# Mutating a minibinder against a Sphingobacterium 5'-nucleotidase domain

The target was a 5'-nucleotidase C-terminal domain-containing protein from Sphingobacterium.

Target sequence: MNKDVQADPTVVSIYEPFKQKMEAEMSRVIGHADKALTKEKTPETLMGNFFCEALLWMSAHYAHNTADLAFATKGGIRNDLKAGDITVGHIFEVMPFENTLTIIELKGSQIRQLADYIATTHGQPIAGMTLTITGNKVQDIKIKGLPIDDNKLYKLVTYDYLANGGDNLVLLTQSVSRTNYPQRMREGLIAYVSELTKAGKQVNADLDGRIKIN

Starting binder: DDDDDDRRRIAKRLRRFASVAAEKKDDQKVLDYIRSLFALLKAWVKDNPGRSEEMEKAFDELIERFAQE

Structure prediction before any mutation:
């Protein structure tokens, strides 16, 4: 925290009774990464891929029905995950907002609109979908390796801010159906990292070409 | 001065947060929201230029959710 905010008497009065417990909870190690997961300026990023794989996991874990794809925006992911131990505090830095898990159903034609948004904004975090883009135009869309079907319904896992049309995503407000879940994105991220650790896995992601630029 | 304006806007919201916290009997719930508060404060400092309005809305949402729970 910067010096001016930490010295504010109101901040001190809120913080002081909880200081030791908060510091212990925020410093708790929940996982480990051998390499940094960064928010590069490239269309596909390690941090974006990790975040959206976590969203897919959350759909299975909390909604008991794995979504077909996941979507987030780069603007909603507020920090990298550095190499080394991953703490609860690091997750709070990644997602400082009170966003909650949301699953919407979209027709394939609406997924094409989302893909156009991704192309014109030069890439956004996804999982379960592969896009081929030339210039600012989408050339190919696959979901779970299959060509998109304009009339089929797809389940998209995201969070309430975007489903409400945040980041100029008005198209997501026009979903065929929507289910809201009470779990905060931070809680889901912490649970996902903890589950990886219980399974003996690192916090990791790879660039696998889910956003291909020709 | 933009720093002075930000300090006043932050201080206003911190006082509202403190008022809500004083009414709560569940220390773990208060702690959960203090963690969220400090995450937003860190994000505001890190991203400050051109992001004050976004952060103010996020603080207001945090305080409102806290008051309701």
């Amino acid at each position: 925290m910067n010096k001016d905010v930490q010295a504010d008497p109101t901040v001190v009065s809120i913080y002081e009774p909880f200081k030791q417990k908060m510091e212990a909870e925020m410093s708790r190690v929940i996982g480990h990464a051998d390499k940094a997961l960064t928010k590069e300026k490239t269309p596909e990023t390690l941090m974006g891929n990790f975040f959206c794989e976590a969203l897919l996991w959350m759909s299975a874990h909390y909604a008991h029905n794995t979504a077909d794809l996941a979507f987030a925006t780069k603007g909603g992911i507020r920090n990298d995950l550095k190499a080394g131990d991953i703490t609860v505090g690091h997750i709070f830095e990644v997602m400082p907002f009170e966003n909650t898990l949301t699953i919407i159903e979209l027709k394939g034609s609406q997924i094409r609109q989302l893909a156009d948004y991704i192309a014109t904004t030069h890439g956004q975090p996804i999982a379960g979908m592969t896009l081929t883009i030339t210039g600012n135009k989408v050339q190919d869309i696959k979901i779970k390796g299959l060509p998109i079907d304009d009339n089929k319904l797809y389940k998209l896992v995201t969070y309430d801010y975007l489903a409400n049309g945040g980041d100029n995503l008005v198209l997501l407000t026009q979903s065929v159906s929507r289910t809201n879940y009470p779990q905060r994105m931070r809680e889901g991220l912490i649970a996902y990292v903890s589950e990886l650790t219980k399974a003996g896995k690192q916090v990791n992601a790879d660039l696998d070409g889910r956003i291909k630029i020709n | 001065d933009d720093d002075d304006d930000d300090r006043r806007r932050i201080a206003k919201r911190l006082r509202r947060f403190a008022s809500v916290a004083a009414e709560k009997k569940d220390d773990q719930k208060v702690l959960d929201y203090i963690r969220s508060l400090f995450a937003l404060l860190k994000a505001w400092v890190k991203d400050n230029p051109g992001r004050s309005e976004e952060m103010e809305k996020a603080f207001d949402e945090l305080i409102e959710r806290f008051a309701q729970e």

Nothing was measured in a lab: every structure and effect on binding was predicted by computer.

The 69-residue, three-helix binder rested mainly on its second helix. This ran along the target's hydrophobic Ile14, Phe18, Met22, Phe92, Pro96 and Phe97, bordered by charged residues. The binder's first helix met the target's N-terminal region, and its third reached target Phe97 and Glu98. All mutations below were in the binder.

## 1. p.Ser36Glu, p.Lys42Arg, p.Ala43Leu

Ser36 had hydrogen-bonded to target Glu98 and Arg186, Lys42 had paired with target Glu93, and Ala43 had rested on target Pro96. The predicted binding outlook was strongly negative. No reliable complex emerged. Glutamate may have repelled Glu98, or the larger side chains may have crowded the interface.

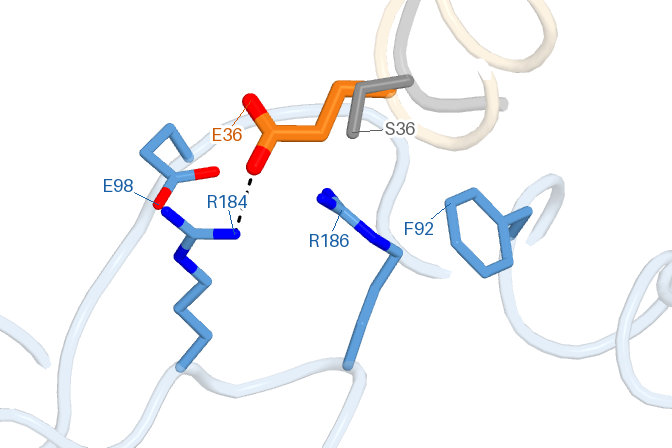
Binder p.Ser36Glu (old side chain gray, new orange) with target Phe92, Glu98, Arg184 and Arg186 (blue). These views use one predicted model apiece and draw its polar contacts as dashes; a bond that most other predictions lack is treated as absent in the text.

## 2. p.Leu31Trp, p.Leu37Trp

Leu31 had lain against target Phe18, Lys21 and Met22, and Leu37 against target Ile14. The computed effect on binding was severely detrimental. The binder could not be placed with confidence, perhaps because one or both indole rings were too bulky.

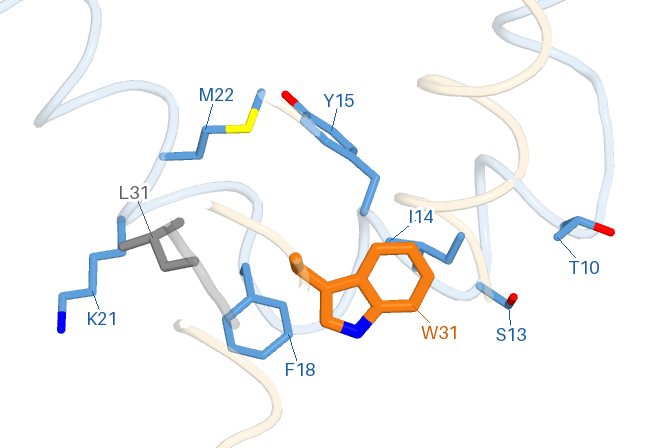
p.Leu31Trp laid onto the earlier design's pose, with target residues including Phe18, Lys21 and Met22.

## 3. p.Leu31Phe, p.Val45Glu

Leu31 had covered target Phe18, Lys21 and Met22, while Val45 had touched target Asn2. The predicted outcome was an improvement, and this became the working design. Phe31 kept the same partners, plausibly suiting their largely nonpolar surface. Glu45 added hydrogen bonds to target Gln6 and, through backbone, Asn2. Either mutation could have supplied the gain.

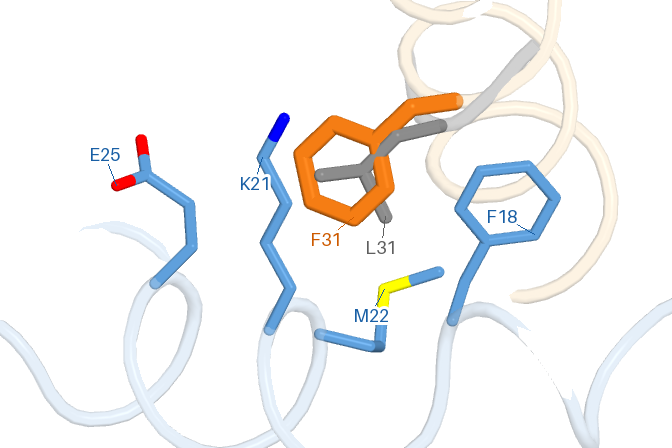
p.Leu31Phe with target Phe18, Lys21, Met22 and Glu25.

## 4. p.Leu14Phe, p.Phe31Ala, p.Ala39Phe

Leu14 had contacted target Val11, Phe31 the target's Phe18 patch, and Ala39 target Phe92 and Pro96. The variant showed a large loss in predicted affinity. Phe14 added target Ile14, but Ala31 made no lasting contact. Phe39 left Pro96 for target Met26, Gly89 and Glu93 while keeping Phe92, and binder Arg35 lost its salt bridge to target Glu25. Stripping one site while overfilling another probably unsettled the helix.

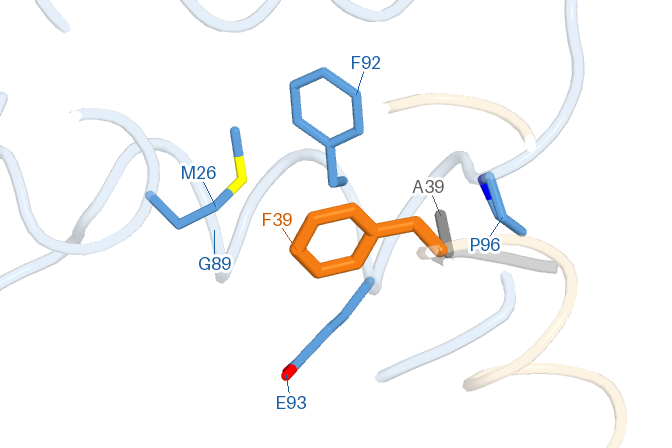
p.Ala39Phe with target Met26, Gly89, Phe92, Glu93 and Pro96.

## 5. p.Asp4Glu, p.Ile10Ala

Asp4 had made no persistent contact, and Ile10 had leaned on target Val5. By the model's reckoning, this candidate bound about as well as the working design and was not kept. Glu4 stayed uninvolved, Ala10 only grazed Val5, and binder Trp44 and Glu45 lost nearby packing. That edge contact seemed dispensable.

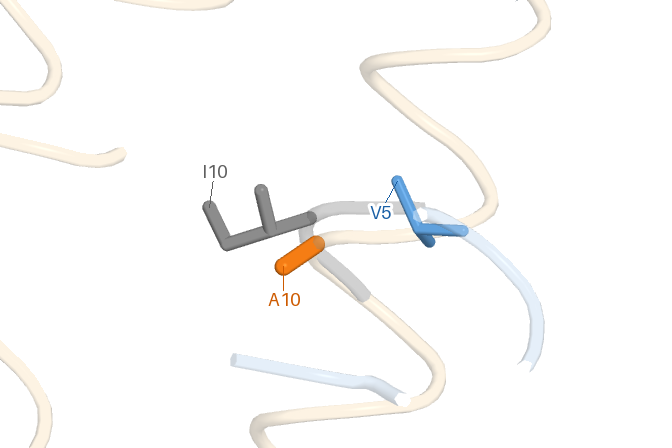
p.Ile10Ala with target Val5.

## 6. p.Arg15Pro, p.Arg35Ile

Arg15 had brushed target Thr10. Arg35 had stretched over target Met22, Met26 and Phe92, forming a salt bridge with Glu25. The pair was predicted to be neutral for binding and was not adopted. Pro15 still skimmed Thr10, and Ile35 touched all of arginine's partners without the salt bridge. Nonpolar coverage may have mattered more here than charge.

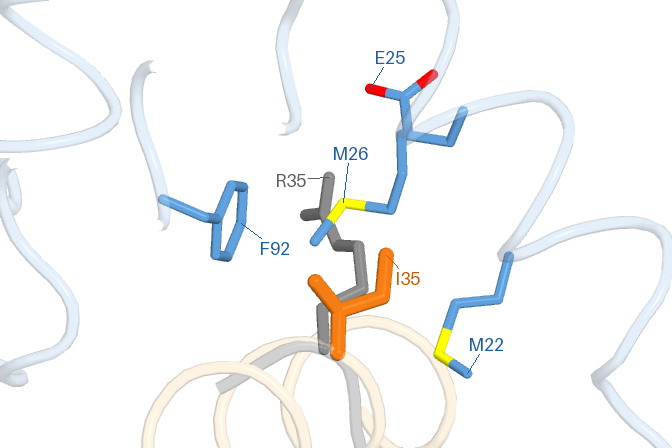
p.Arg35Ile with target Met22, Glu25, Met26 and Phe92.

## 7. p.Ser36His, p.Ala58Ile

Ser36 had bridged target Glu98 and Arg186, and Ala58 had sat against target Phe97. The modelled binding outlook was very poor. No dependable arrangement was found. Both mutations enlarged small contact residues, so crowding was a plausible cause.

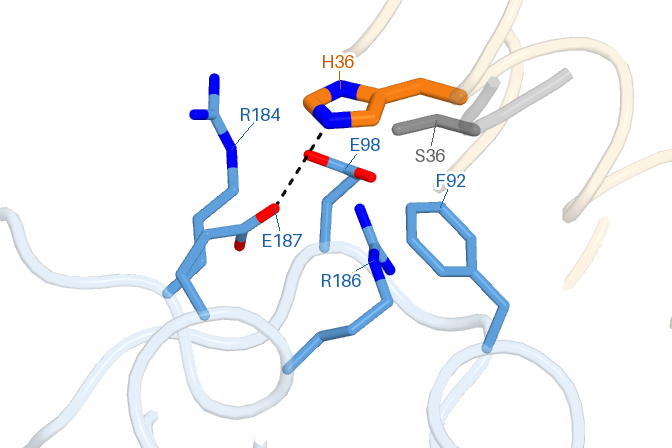
p.Ser36His with target Phe92, Glu98, Arg184, Arg186 and Glu187.

## 8. p.Arg7Ala, p.Phe31Asn, p.Lys46Tyr

Arg7 had lightly touched target Met1 and Asp4, Phe31 had covered the target's Phe18 patch, and Lys46 had hydrogen-bonded to the backbone of target Arg78. The predicted effect on binding was highly unfavorable. The docking became uncertain. Polar asparagine was probably a poor cover for the patch, and tyrosine may not have replaced lysine's bond.

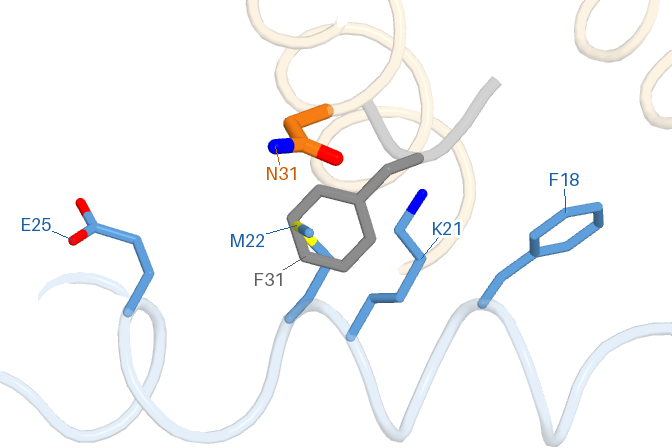
p.Phe31Asn with target Phe18, Lys21, Met22 and Glu25.

## 9. p.Lys46Ile, p.Arg65Tyr

Lys46 had bonded to the target's Arg78 backbone. Arg65 had lain along target Glu98, bonding to its backbone and pairing with target Asp160. The computed outcome was a steep decline in binding. No trustworthy complex formed, possibly because isoleucine could not donate lysine's hydrogen bond and tyrosine lacked arginine's charge.

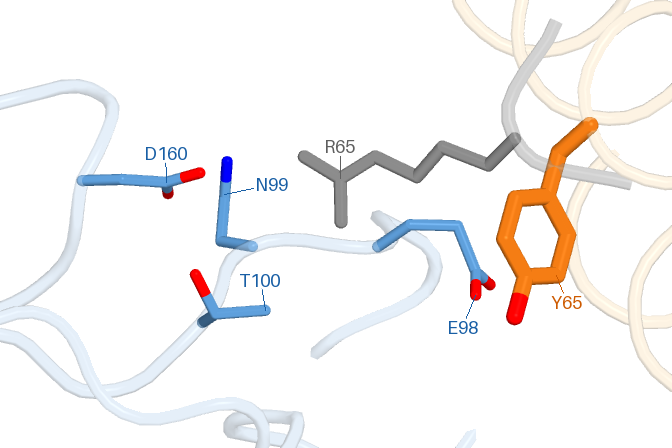
p.Arg65Tyr with target Glu98, Asn99, Thr100 and Asp160.

## 10. p.Val30Phe, p.Tyr33Gln

Val30 had pressed against target Phe18, while Tyr33 had only just reached target Glu98. Predicted affinity fell sharply. The binder's placement was unresolved. Phenylalanine may have collided with Phe18, or losing tyrosine may have weakened the binder's own fold.

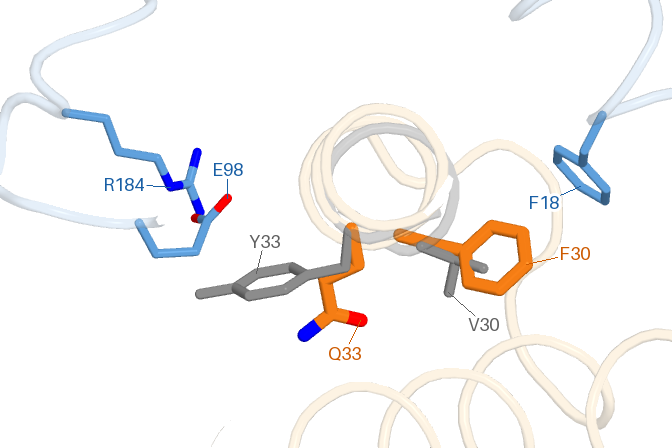
p.Val30Phe and p.Tyr33Gln with target Phe18, Glu98 and Arg184.

## 11. p.Phe31Lys, p.Leu62Phe

Phe31 had contacted target Phe18, Lys21 and Met22, and Leu62 target Glu98. The model judged this a much weaker binder than the working design. It gave no credible binding geometry. Lysine would have brought charge to a greasy patch beside target Lys21, though the added bulk at 62 could also have hurt.

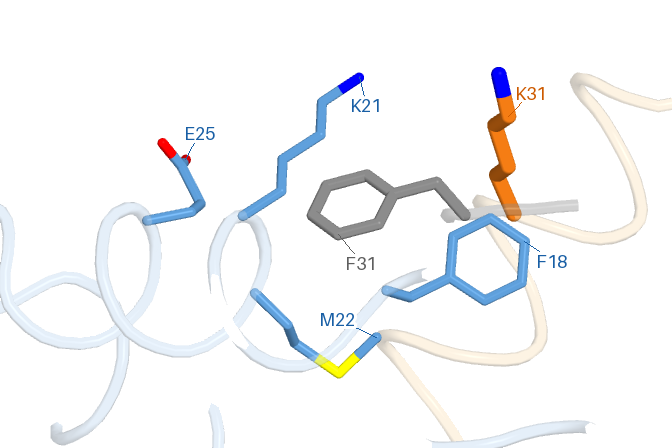
p.Phe31Lys with target Phe18, Lys21, Met22 and Glu25.

## 12. p.Ser36Arg, p.Lys46Glu

Ser36 had hydrogen-bonded to target Glu98 and Arg186, and Lys46 to the target's Arg78 backbone. These mutations were predicted to be detrimental to binding. Arg36 formed a salt bridge with Glu98 but sat near the like charges of target Arg184 and Arg186. Glu46 lost contact, and the binder's third helix gave up interactions with target Arg78, Phe97 and Glu98. Small, neutral serine seemed better suited to this mixed-charge site.

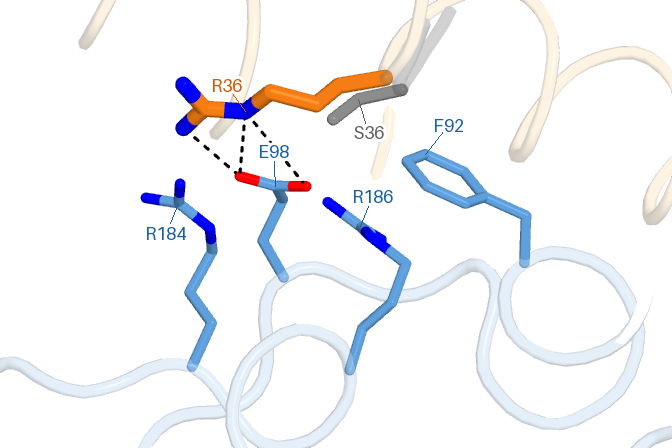
p.Ser36Arg with target Phe92, Glu98, Arg184 and Arg186.

## 13. p.Leu14Tyr, p.Lys42Leu, p.Ala43Leu

Leu14 had touched target Val11, Lys42 had paired with target Glu93, and Ala43 had met target Pro96. The computed binding outlook was strongly negative. Tyr14 spread to target Val5 and Asp8, and Leu43 to target Arg78 and Phe97. Leu42 forfeited the salt bridge, and binder Glu45 lost its bond to target Gln6. The extra bulk may have displaced polar contacts worth more than the new packing.

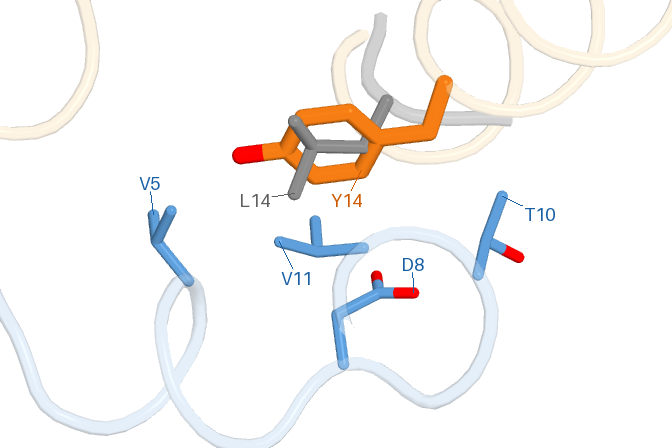
p.Leu14Tyr with target Val5, Asp8, Thr10 and Val11.

## 14. p.Ile34Val, p.Phe38His

Ile34 had contacted target Ile14, Phe18 and Met22, and Phe38 target Val11 and Tyr15. The predicted effect on binding was favorable, making this the working design. Val34 kept its partners and added Tyr15, His38 traded Val11 for Met22, and binder Asp32 gained a salt bridge with target Arg184. Slightly smaller side chains may have let the helix settle closer.

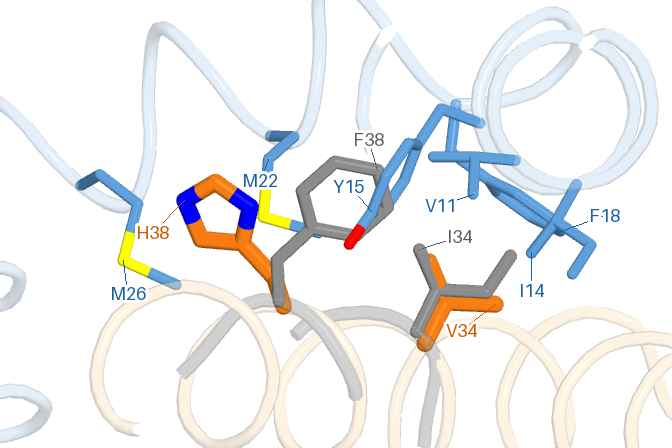
p.Ile34Val and p.Phe38His with target Val11, Ile14, Tyr15, Phe18, Met22 and Met26.

## 15. p.Leu14Val, p.Pro49Ser, p.Glu61Asp

Leu14 had rested on target Val11, while Pro49 and Glu61 had lacked stable contacts. The modelled outcome was an improvement in binding, and all three were kept. Val14 retained Val11, Ser49 stayed uninvolved and Asp61 grazed target Glu98. Binder Asp47 lost a salt bridge to target Arg78. These contacts did not explain the gain.

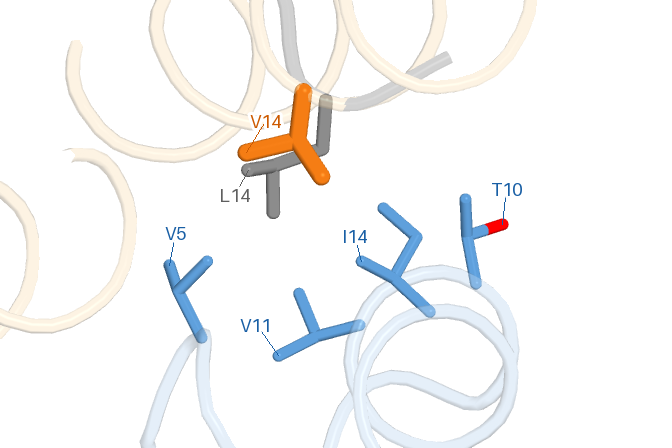
p.Leu14Val with target Val5, Thr10, Val11 and Ile14.

## What the predictions favor

The best design combined candidates 3, 14 and 15. Its interface was confidently modelled, and it was predicted to bind far better than the start.

Final binder: DDDDDDRRRIAKRVRRFASVAAEKKDDQKVFDYVRSLHALLKAWEKDNSGRSEEMEKAFDDLIERFAQE

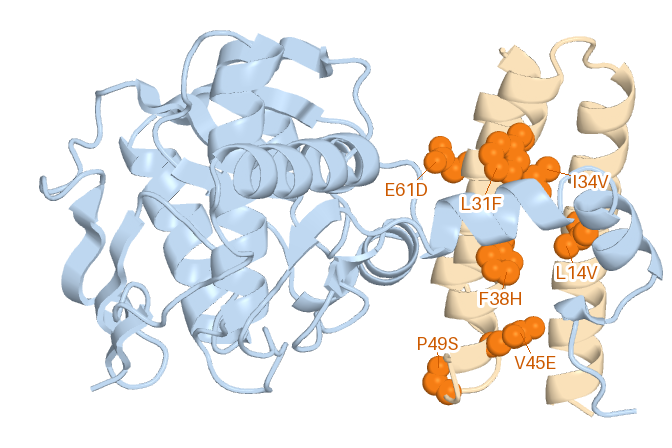
The final complex, with the target pale blue, the binder pale orange and side chains differing from the start as orange spheres.

Because mutations always came in groups, preferences at single positions remained inferences. The predictions favored a second helix with closely fitted hydrophobic residues: binder Val30, Phe31, Val34 and Leu37 over target Ile14, Phe18 and Met22, and Ala39, Leu40 and Ala43 over target Phe92, Pro96 and Phe97. Binder His38 both touched and hydrogen-bonded to target Tyr15, and position 35 accepted arginine or isoleucine.

Around that core, they favored small, neutral binder Ser36 among target Glu98, Arg184 and Arg186. Binder Lys42 paired with target Glu93, Lys46 bonded to the target's Arg78–Asn79 loop, and Arg65 reached target Glu98 and Asp160.

They argued against enlarging binder positions 30, 36, 37, 39, 43 and 58, placing large aromatics at 14, replacing those basic residues, or putting tiny, polar or oversized side chains at 31.